Mutations in an antibody Fv against a bacterial DUF951 domain-containing protein

The antibody Fv covered a surface of the bacterial DUF951 domain-containing protein made of two cysteine-bearing loops and the neighbouring strands, where an arginine lay beside several hydrophobic residues. All structures and binding outcomes described here were computed, not measured.

Target sequence: MIDKIQVGDILELPKKHPCGGNRWIVLFSGVDIKLKCEKCGRIVMLPRIEVRRKAKKVGEVNLEELLKYE

Starting design: VH: QVQLVQSGAEVKKPGASVKVSCKASGYIVIKYHIHWVRQAPGQGLEWMGYIYFGNGYTKYAQNFQDRVTMTRDTSISTAYMELSRLRSDDTAVYYCAREPADTYAPRLDYWGQGTTVTVSS VL: DIVMSQSPSSLSASVGDRVTITCKSSQSVYYDMIKINYLAWYQQKPGKSPKLLIYWASTRESGVPDRFSGSGSGTDFTLTISSLQPEDFATYYCQQRLDPSTFGQGTKLEIK

Co-folded model of the target and the binder:
């Protein structure tokens, strides 16, 4: 179970996105976590408790790179 | 006033390549995929692939994998589909269509007008 | 690739009829992480670009008349037109939108 989830974190989830990617960039961190697929750009909202339980932090993007995705 | 405007009709010989453009306007292009779908005369819709405008990621249908290249130029909001080693059964109308990337809705909601490509000797 | 099979390939019906078109996928198109069916329906009239009718199997696109409805889940999907109108003469396509995506072969609807 990961402790903190912050905007810019790159998370790995055990269930792959249909595009074959399993890495997600955190766009918003509240009671739900907004995640953007690193490959295809699809966005999902997942409950914070599920993300904390299932995800693994594997990296982070800097703020400048994150702004490119907005 | 979302628009997708495609390049004009093309006549090609077998063995050549064709590059069709799709210029987008009226929306934030980096939040969308552009799909390419073709339709041979009297036939159904055939999905070719898509490109994510945000980062250039592509996914192609397996039977086009070795002949198709999809690209985009964000500075002019234009997507391109290039099909190489053309043969007569590539004669079709080629469409671009947008899909929101920032939702998980399978919505090809705006389509280009189509580009007729004729491959003949 | 997931094969999408539509039935029937063509049909003729009268104005006012209830029309049902089916679409079967060779594999489930249900995406369980967010609990949706990745399936859409399109209408295409001769010489025109396709028009989106239904997405998520059952959600009607804005501006689409309420006589159009979609149902089904997993592998079996249905498009229904509850009271056929003359302007509904067209070919109808289902699309599964997993990666890679595929279209059904189409159903041509002719008005008697």
């Amino acid at each position: 179970m990961i402790d903190k989830i912050q905007v810019g974190d790159i998370l790995e989830l055990p269930k792959k996105h249909p595009c074959g990617g399993n890495r997600w960039i955190v766009l918003f961190s509240g009671v739900d976590i907004k995640l953007k697929c690193e490959k295809c750009g699809r966005i999902v909202m997942l409950p914070r408790i599920e993300v904390r339980r299932k995800a693994k932090k594997v990296g982070e993007v800097n703020l400048e790179e994150l702004l490119k995705y907005e | 006033q979302v628009q997708l405007v495609q390049s004009g009709a093309e006549v090609k010989k077998p063995g050549a390549s064709v590059k069709v453009s799709c210029k987008a306007s009226g929306y934030i292009v980096i939040k969308y995929h552009i799909h390419w779908v073709r339709q041979a005369p009297g036939q159904g819709l055939e999905w070719m692939g898509y490109i994510y405008f945000g980062n250039g990621y592509t996914k192609y249908a397996q039977n086009f994998q070795d002949r198709v290249t999809m690209t985009r130029d964000t500075s002019i909001s234009t997507a391109y589909m290039e099909l190489s080693r053309l043969r007569s059964d590539d004669t079709a109308v080629y469409y671009c269509a947008r899909e929101p990337a920032d939702t998980y809705a399978p919505r090809l909601d705006y389509w280009g007008q189509g580009t007729t490509v004729t491959v003949s000797s | 690739d997931i094969v999408m099979s539509q039935s029937p390939s063509s049909l003729s019906a009268s104005v006012g009829d209830r029309v049902t078109i089916t679409c079967k996928s060779s594999q489930s198109v249900y995406y369980d992480m967010i609990k949706i069916n990745y399936l859409a329906w399109y209408q295409q009239k001769p010489g025109k670009s396709p028009k989106l009718l239904i997405y998520w199997a059952s959600t009607r696109e804005s501006g689409v008349p309420d006589r159009f409805s979609g149902s089904g889940s997993g592998t079996d999907f249905t498009l229904t037109i509850s009271s056929l109108q003359p302007e509904d003469f067209a070919t109808y396509y289902c699309q599964q939108r997993l990666d890679p995506s595929t279209f059904g072969q189409g159903t041509k609807l002719e008005i008697k």

Residues were numbered sequentially along each chain, and antibody residues are labelled heavy or light. Initially, heavy Glu99 formed a salt bridge with target Arg42, which also lay near light Arg97. Heavy CDR-H1 and CDR-H2 gripped the target loop around Cys40, while CDR-H3 lay along target Ile43 and Val44. The light chain covered the target loop around Pro18.

1. Heavy I28T, heavy T103I and light Y30L sent computed binding far down. Heavy Thr103 in CDR-H3 had hydrogen-bonded to target Arg42 through its backbone, and the other two positions had no stable contact. Isoleucine retains the same backbone groups, so the contacts did not explain the loss. The mutant could not be placed reliably, and the start remained the working design.

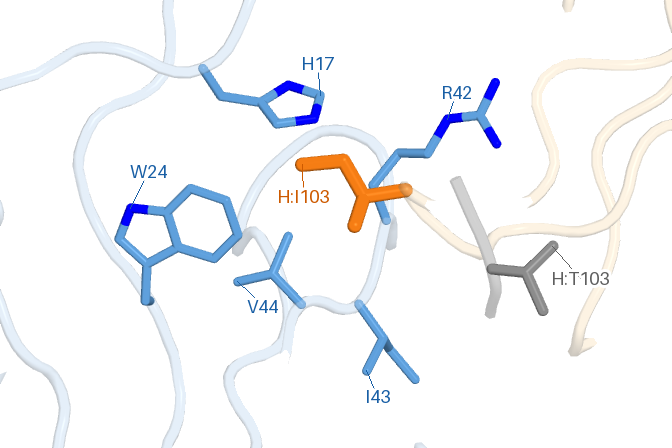
Heavy T103I overlaid on the earlier pose near target Arg42, Ile43 and Val44, with the old side chain gray, the new one orange and target residues blue. These views use one predicted model apiece and draw its polar contacts as dashes; the text follows the consensus of the predictions, so the two can differ.

2. With heavy T103I, light Y31F and light Y38V, the modelled interaction became much weaker. In CDR-L1, light Tyr31 had rested against target His17 and Pro18, and light Tyr38 had grazed target Pro18 and Arg42. Shrinking the latter to valine may have removed support there, but no dependable pose emerged to show it.

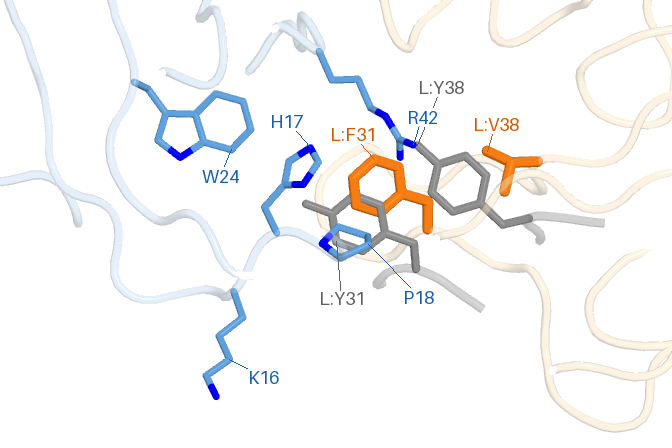
Light Y31F and Y38V near target His17, Pro18 and Arg42.

3. Heavy T103I, light R97G and light P100V raised computed binding, and this mutant became the working design. Glycine removed a CDR-L3 positive charge from beside target Arg42, which gained a salt bridge to light Asp99 and a hydrogen bond and packing with heavy Tyr50. Relief of repulsion was a plausible cause, although it was not isolated. CDR-H3 gave up its backbone hydrogen bonds to target Arg42 and its packing against Ile43, which heavy Ile103 only brushed. Light residue 100 stayed out of steady contact.

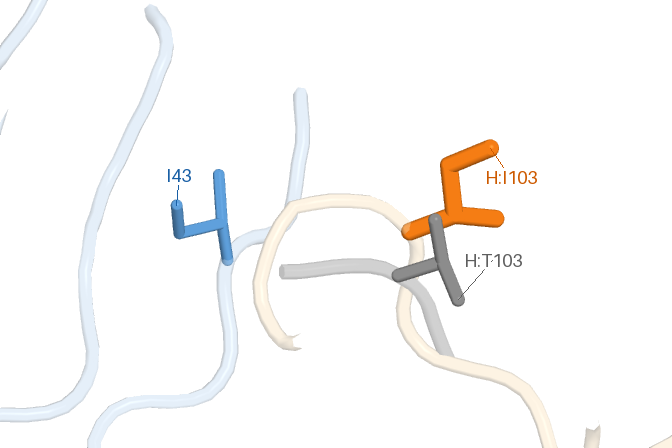
Heavy T103I beside target Ile43.

4. Computed binding fell steeply with heavy K59L, A101W and D102W. Heavy Lys59 had made marginal contact with target Cys19, as had heavy Ala101 and Asp102 with target Ile43. Two adjacent tryptophans may have crowded or reshaped CDR-H3, though the mutant's placement was uncertain.

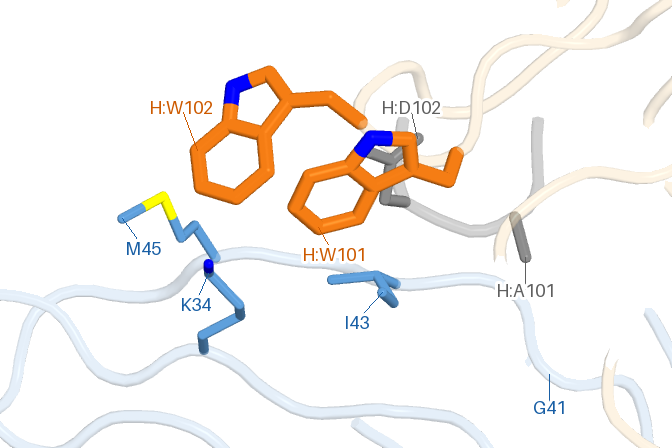
Heavy A101W and D102W near target Lys34, Ile43 and Met45.

5. The mutant carrying heavy A105G, light Y31F and light V100P had a weaker modelled interaction. Light Phe31 preserved the ring packing against target His17 and Pro18, and neither other position engaged the target. Light Asp99 lost its packing against target Pro18, perhaps because the restored proline next to it constrained CDR-L3.

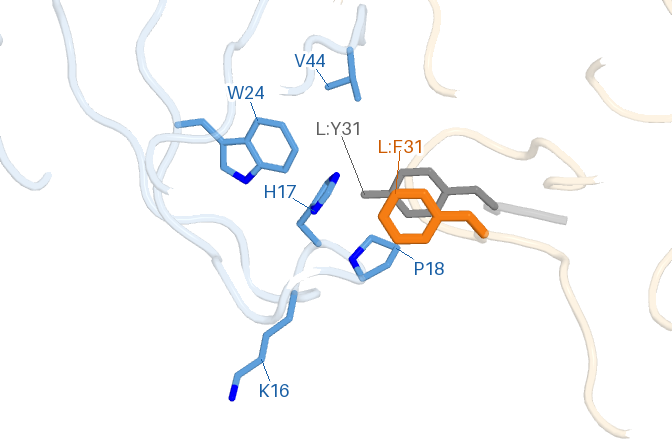
Light Y31F beside target His17 and Pro18.

6. Heavy Y50K, heavy Y57A and light L98W greatly weakened the modelled interaction, leaving no trustworthy pose. Heavy Tyr50 had held target Arg42, heavy Tyr57 had covered target Lys39 and Cys40, and light Leu98 had met target Pro18. Lysine probably brought repulsion back near the arginine, while alanine offered little packing surface.

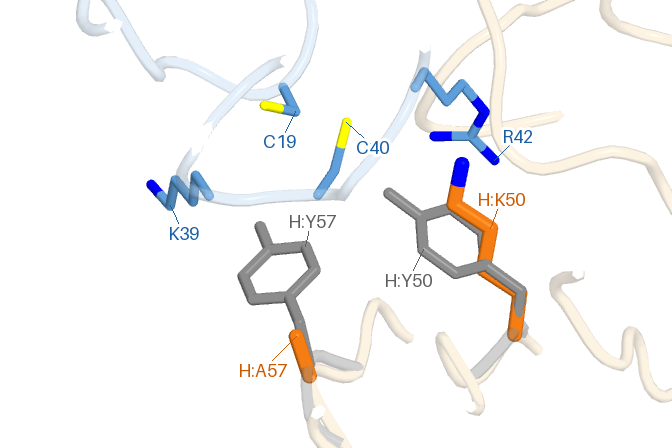
Heavy Y57A and Y50K overlaid on the earlier pose near target Lys39, Cys40 and Arg42.

7. After heavy H33R, heavy Y52S and light M33L, computed binding was far lower. Heavy His33 had hydrogen-bonded to the target Cys40 backbone and leaned on Arg42, where another arginine would be expected to repel. Serine was probably too short to replace heavy Tyr52, which bonded to target Lys36 and covered Cys40 and Gly41. Light Met33 had contacted target Trp24 and Leu46. The new contacts could not be assigned.

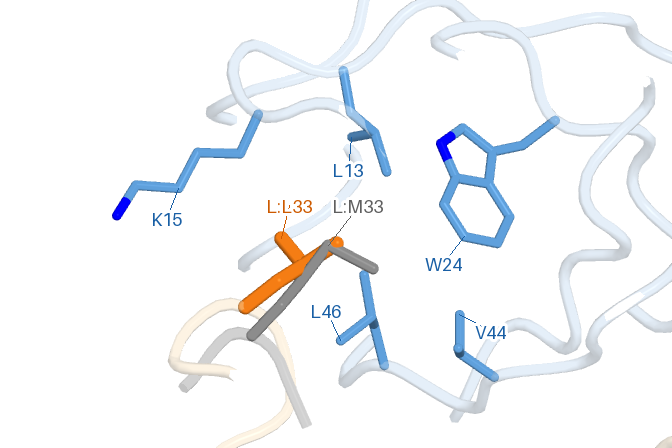
Light M33L near target Trp24, Val44 and Leu46.

8. Combining heavy Y52I, K59V and Y104N made the modelled interaction much weaker. Two aromatic rings disappeared: heavy Tyr52 beside target Lys36, and heavy Tyr104, which had hydrogen-bonded to target His17 and contacted Arg42 and Val44. The smaller replacements probably covered less surface, but their positions were unresolved.

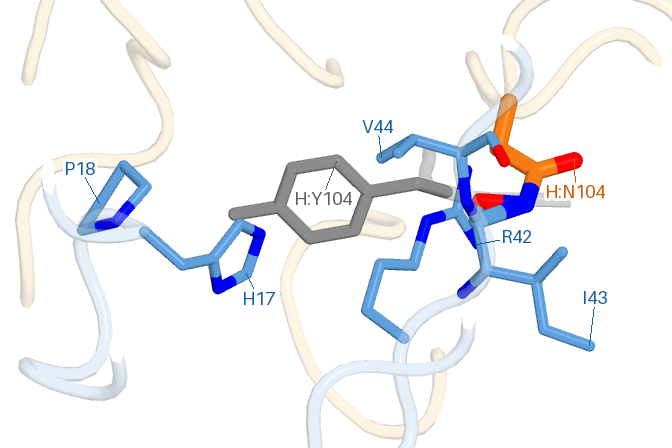
Heavy Y104N near target His17, Arg42 and Val44.

9. Heavy Y104F, light I34D and light D99M produced a large drop in computed binding. Phenylalanine lacked the hydroxyl available to target His17, aspartate put a charge where light Ile34 had met hydrophobic target Val44, and methionine could not form a salt bridge with target Arg42. Any of these could have contributed, and no reliable structure distinguished them.

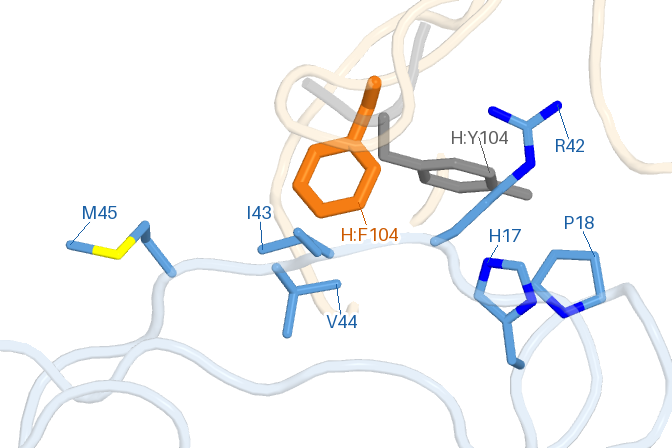
Heavy Y104F near target His17, Pro18 and Arg42.

10. The modelled interaction grew stronger with heavy I28T, A105G and P106S, which were carried forward. None of these positions held the target before or after. However, heavy Ile103 gained packing against target Val44 and Met45, and light Met33 against Val44, while heavy Tyr104 left target His17 and Arg42. Glycine and serine allow more backbone freedom than alanine and proline, and may have let CDR-H3 settle along the strand.

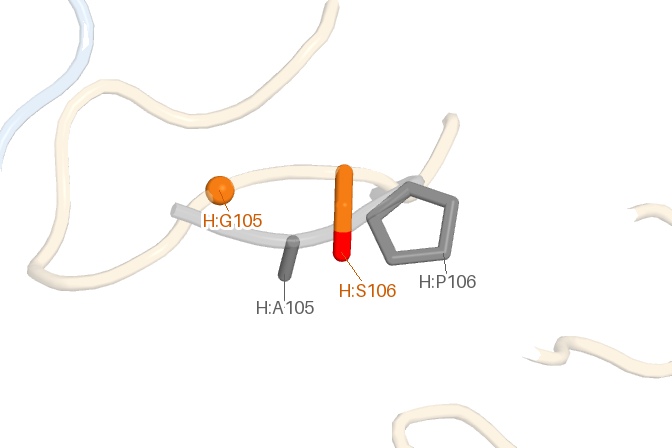
Heavy P106S and A105G, with no target residue close enough to draw.

11. Heavy Y57Q, E99Y and I103W lowered computed binding sharply. Tyrosine removed the charge that paired with target Arg42, and glutamine removed the ring over target Lys39 and Cys40. Tryptophan may also have fitted poorly where heavy Ile103 had nestled among target Lys34, Val44 and Met45. No convincing pose remained.

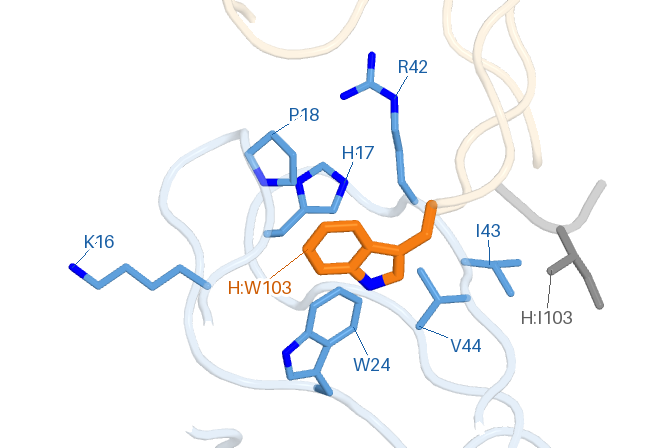
Heavy I103W overlaid on the earlier pose near target His17, Arg42 and Val44.

12. Computed binding went up with light Y30L, Y31F and I34T, giving a new working design. Light Phe31 still lay against target His17 and Pro18, suggesting that the hydroxyl was dispensable, and light Thr34, branched like isoleucine, still met target Val44. Light Leu30 made no lasting contact, while light Met33 exchanged target Val44 for Lys15. These small shifts did not clearly explain the gain. All three mutations of mutant 1 were now present, so their effect appeared to depend on the surrounding sequence.

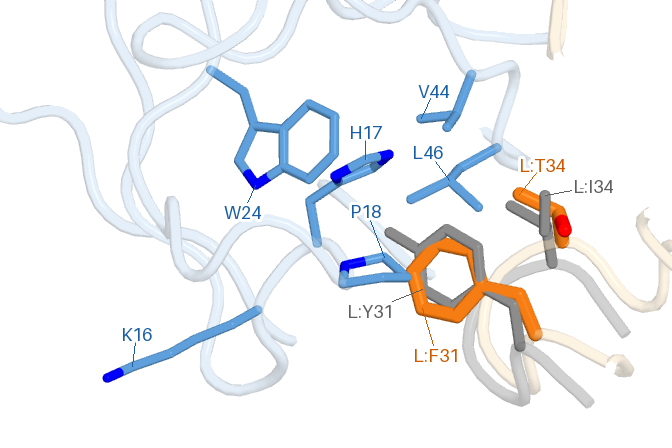
Light Y31F and I34T near target His17, Pro18 and Val44.

13. Heavy K31S, heavy E99R and light L98H left the modelled interaction far weaker, and the pose changed. Heavy residue 31 lost its packing and hydrogen bond with target Glu70. Heavy Arg99 sat near like-charged target Arg23, and light residue 98 moved from target Pro18 to a hydrogen bond with Glu38. Reversing the charge that had paired with target Arg42 plausibly drove the displacement.

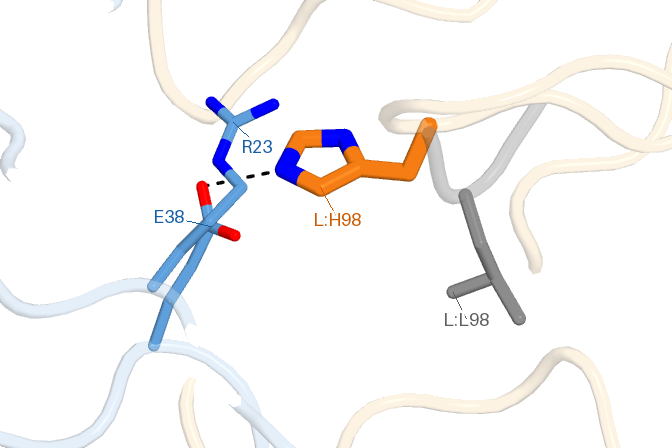
Light L98H near target Arg23 and Glu38, with the old binder overlaid on the new pose.

14. For heavy F53P, heavy Y104W and light F31L, computed binding went down. Heavy Trp104 kept the tyrosine's backbone hydrogen bond with target Ile43, but traded contacts with Val44 and the Met45 backbone for His17, Pro18 and Arg42. Light Leu31 reached target Pro18 but no longer His17, and heavy residue 53 remained out of contact. Also lost were the heavy Tyr50 hydrogen bond to target Arg42, heavy Ile103 packing against Val44 and light Leu98 packing against Pro18, possibly through crowding by the larger ring.

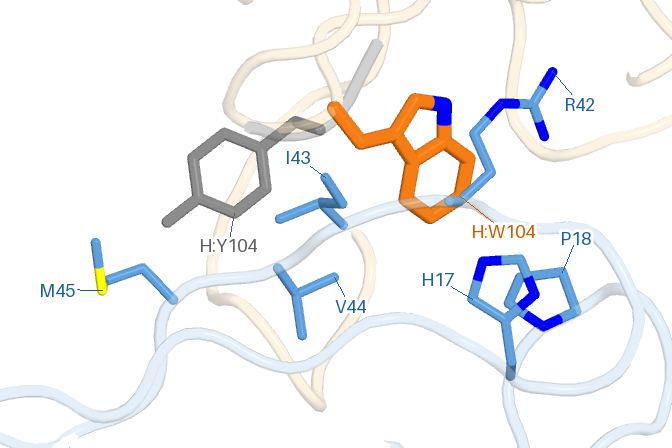
Heavy Y104W near target His17, Pro18, Arg42 and Ile43.

15. A much weaker modelled interaction followed heavy Y52V, E99D and Y104I. Aspartate kept the negative charge but may have been too short to engage target Arg42 well. Neither valine nor isoleucine offered a ring or hydroxyl where the tyrosines had met target Lys36 and Val44, respectively. The mutant had no well-defined placement.

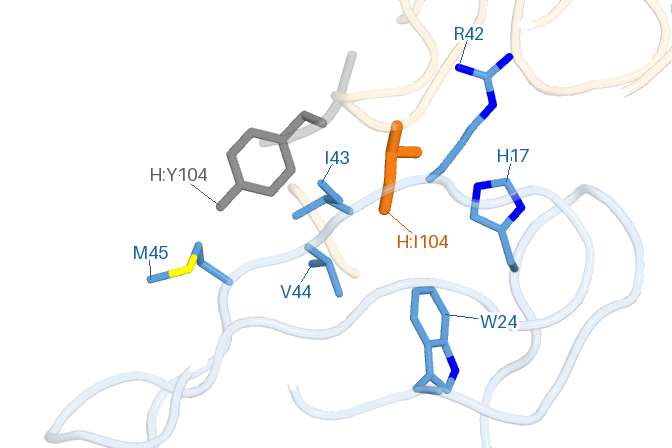
Heavy Y104I near target Ile43, Val44 and Met45.

16. Light D32Y, M33Y and D99W brought computed binding far down. The two aspartates had formed salt bridges with target Lys15 and Arg42, and flexible light Met33 had fitted against target Lys15, Trp24 and Leu46. Bulky neutral rings could not supply those charge pairs and may have clashed, although the pose was too uncertain to tell.

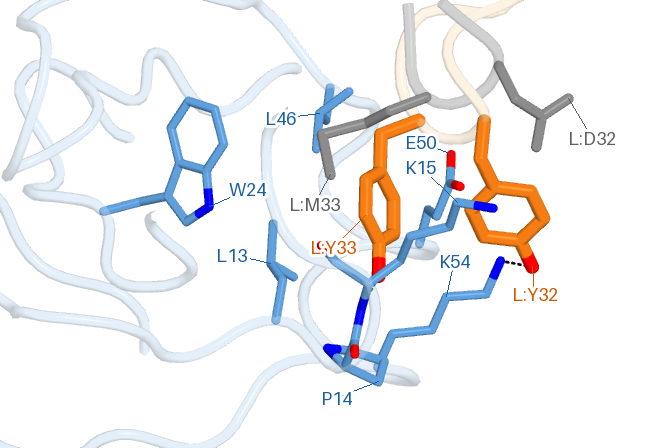
Light M33Y and D32Y near target Lys15, Trp24 and Leu46.

17. With heavy A101V, heavy I103W and light D99E, the modelled interaction weakened greatly and no credible pose was found. Heavy Ala101 had only skimmed target Ile43. Tryptophan again replaced the compact isoleucine against target Val44 and Met45, while glutamate lengthened an acid fitted among target Pro18, Cys19 and Arg42. Excess size was a possible explanation at each site.

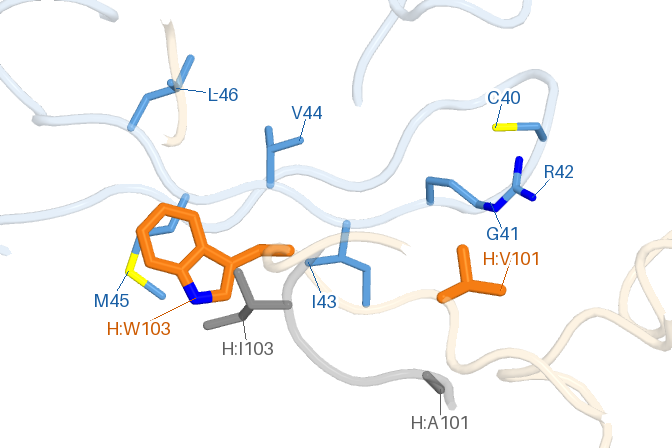
Heavy I103W and A101V overlaid on the earlier pose near target Ile43, Val44 and Met45.

18. Heavy Y52L, I103M and Y104I caused a steep fall in computed binding. The original residues had hydrogen-bonded to target Lys36 and lined the strand from Ile43 to Met45. Their replacements could not be positioned with confidence, but all were nonpolar, suggesting that hydrophobicity did not substitute for shape and hydrogen bonding.

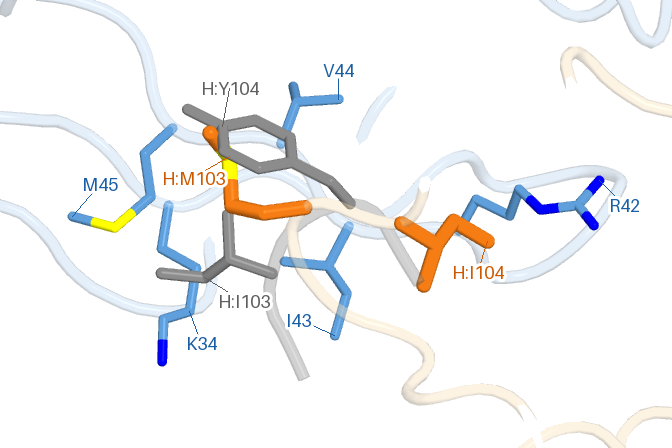
Heavy I103M and Y104I near target Lys34, Val44 and Met45.

The best design was mutant 12, which had accumulated heavy I28T, T103I, A105G and P106S and light Y30L, Y31F, I34T, R97G and P100V. Its computed binding was far above that of the start, and its interface was predicted with moderate confidence.

Final design: VH: QVQLVQSGAEVKKPGASVKVSCKASGYTVIKYHIHWVRQAPGQGLEWMGYIYFGNGYTKYAQNFQDRVTMTRDTSISTAYMELSRLRSDDTAVYYCAREPADIYGSRLDYWGQGTTVTVSS VL: DIVMSQSPSSLSASVGDRVTITCKSSQSVLFDMTKINYLAWYQQKPGKSPKLLIYWASTRESGVPDRFSGSGSGTDFTLTISSLQPEDFATYYCQQGLDVSTFGQGTKLEIK

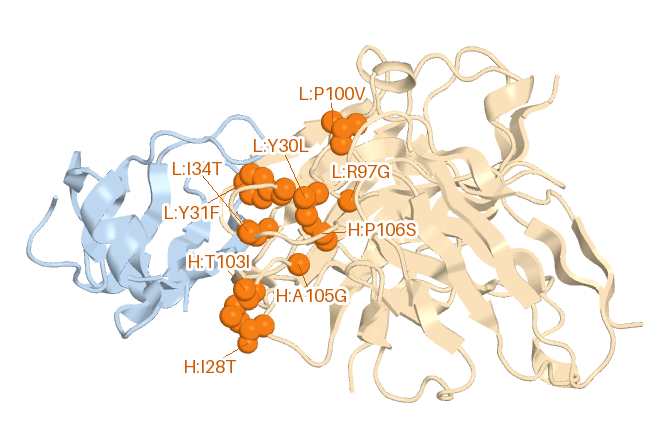
The final complex, with the target pale blue, the binder pale orange and side chains that differ from the start as orange spheres.

Because mutations came in groups, preferences at single positions remained inferences. The predictions favored surrounding target Arg42 with two acids, heavy Glu99 and light Asp99, and two rings, heavy His33 and Tyr50, with a small neutral residue at light 97. They favored tyrosines at heavy 52 and 57 over the target Cys40 loop, and heavy Ile103 and Tyr104 along the Ile43 to Met45 strand, followed by small, flexible residues. In CDR-L1, they favored an aromatic ring at light 31 against target His17 and Pro18, an acid at light 32 for target Lys15, and methionine at light 33 beside target Trp24. Predicted binding was lower in mutants that added positive charge near target Arg42, removed or resized its acidic partners, replaced the contacting rings with smaller side chains, or put tryptophan into CDR-H3 or CDR-L3.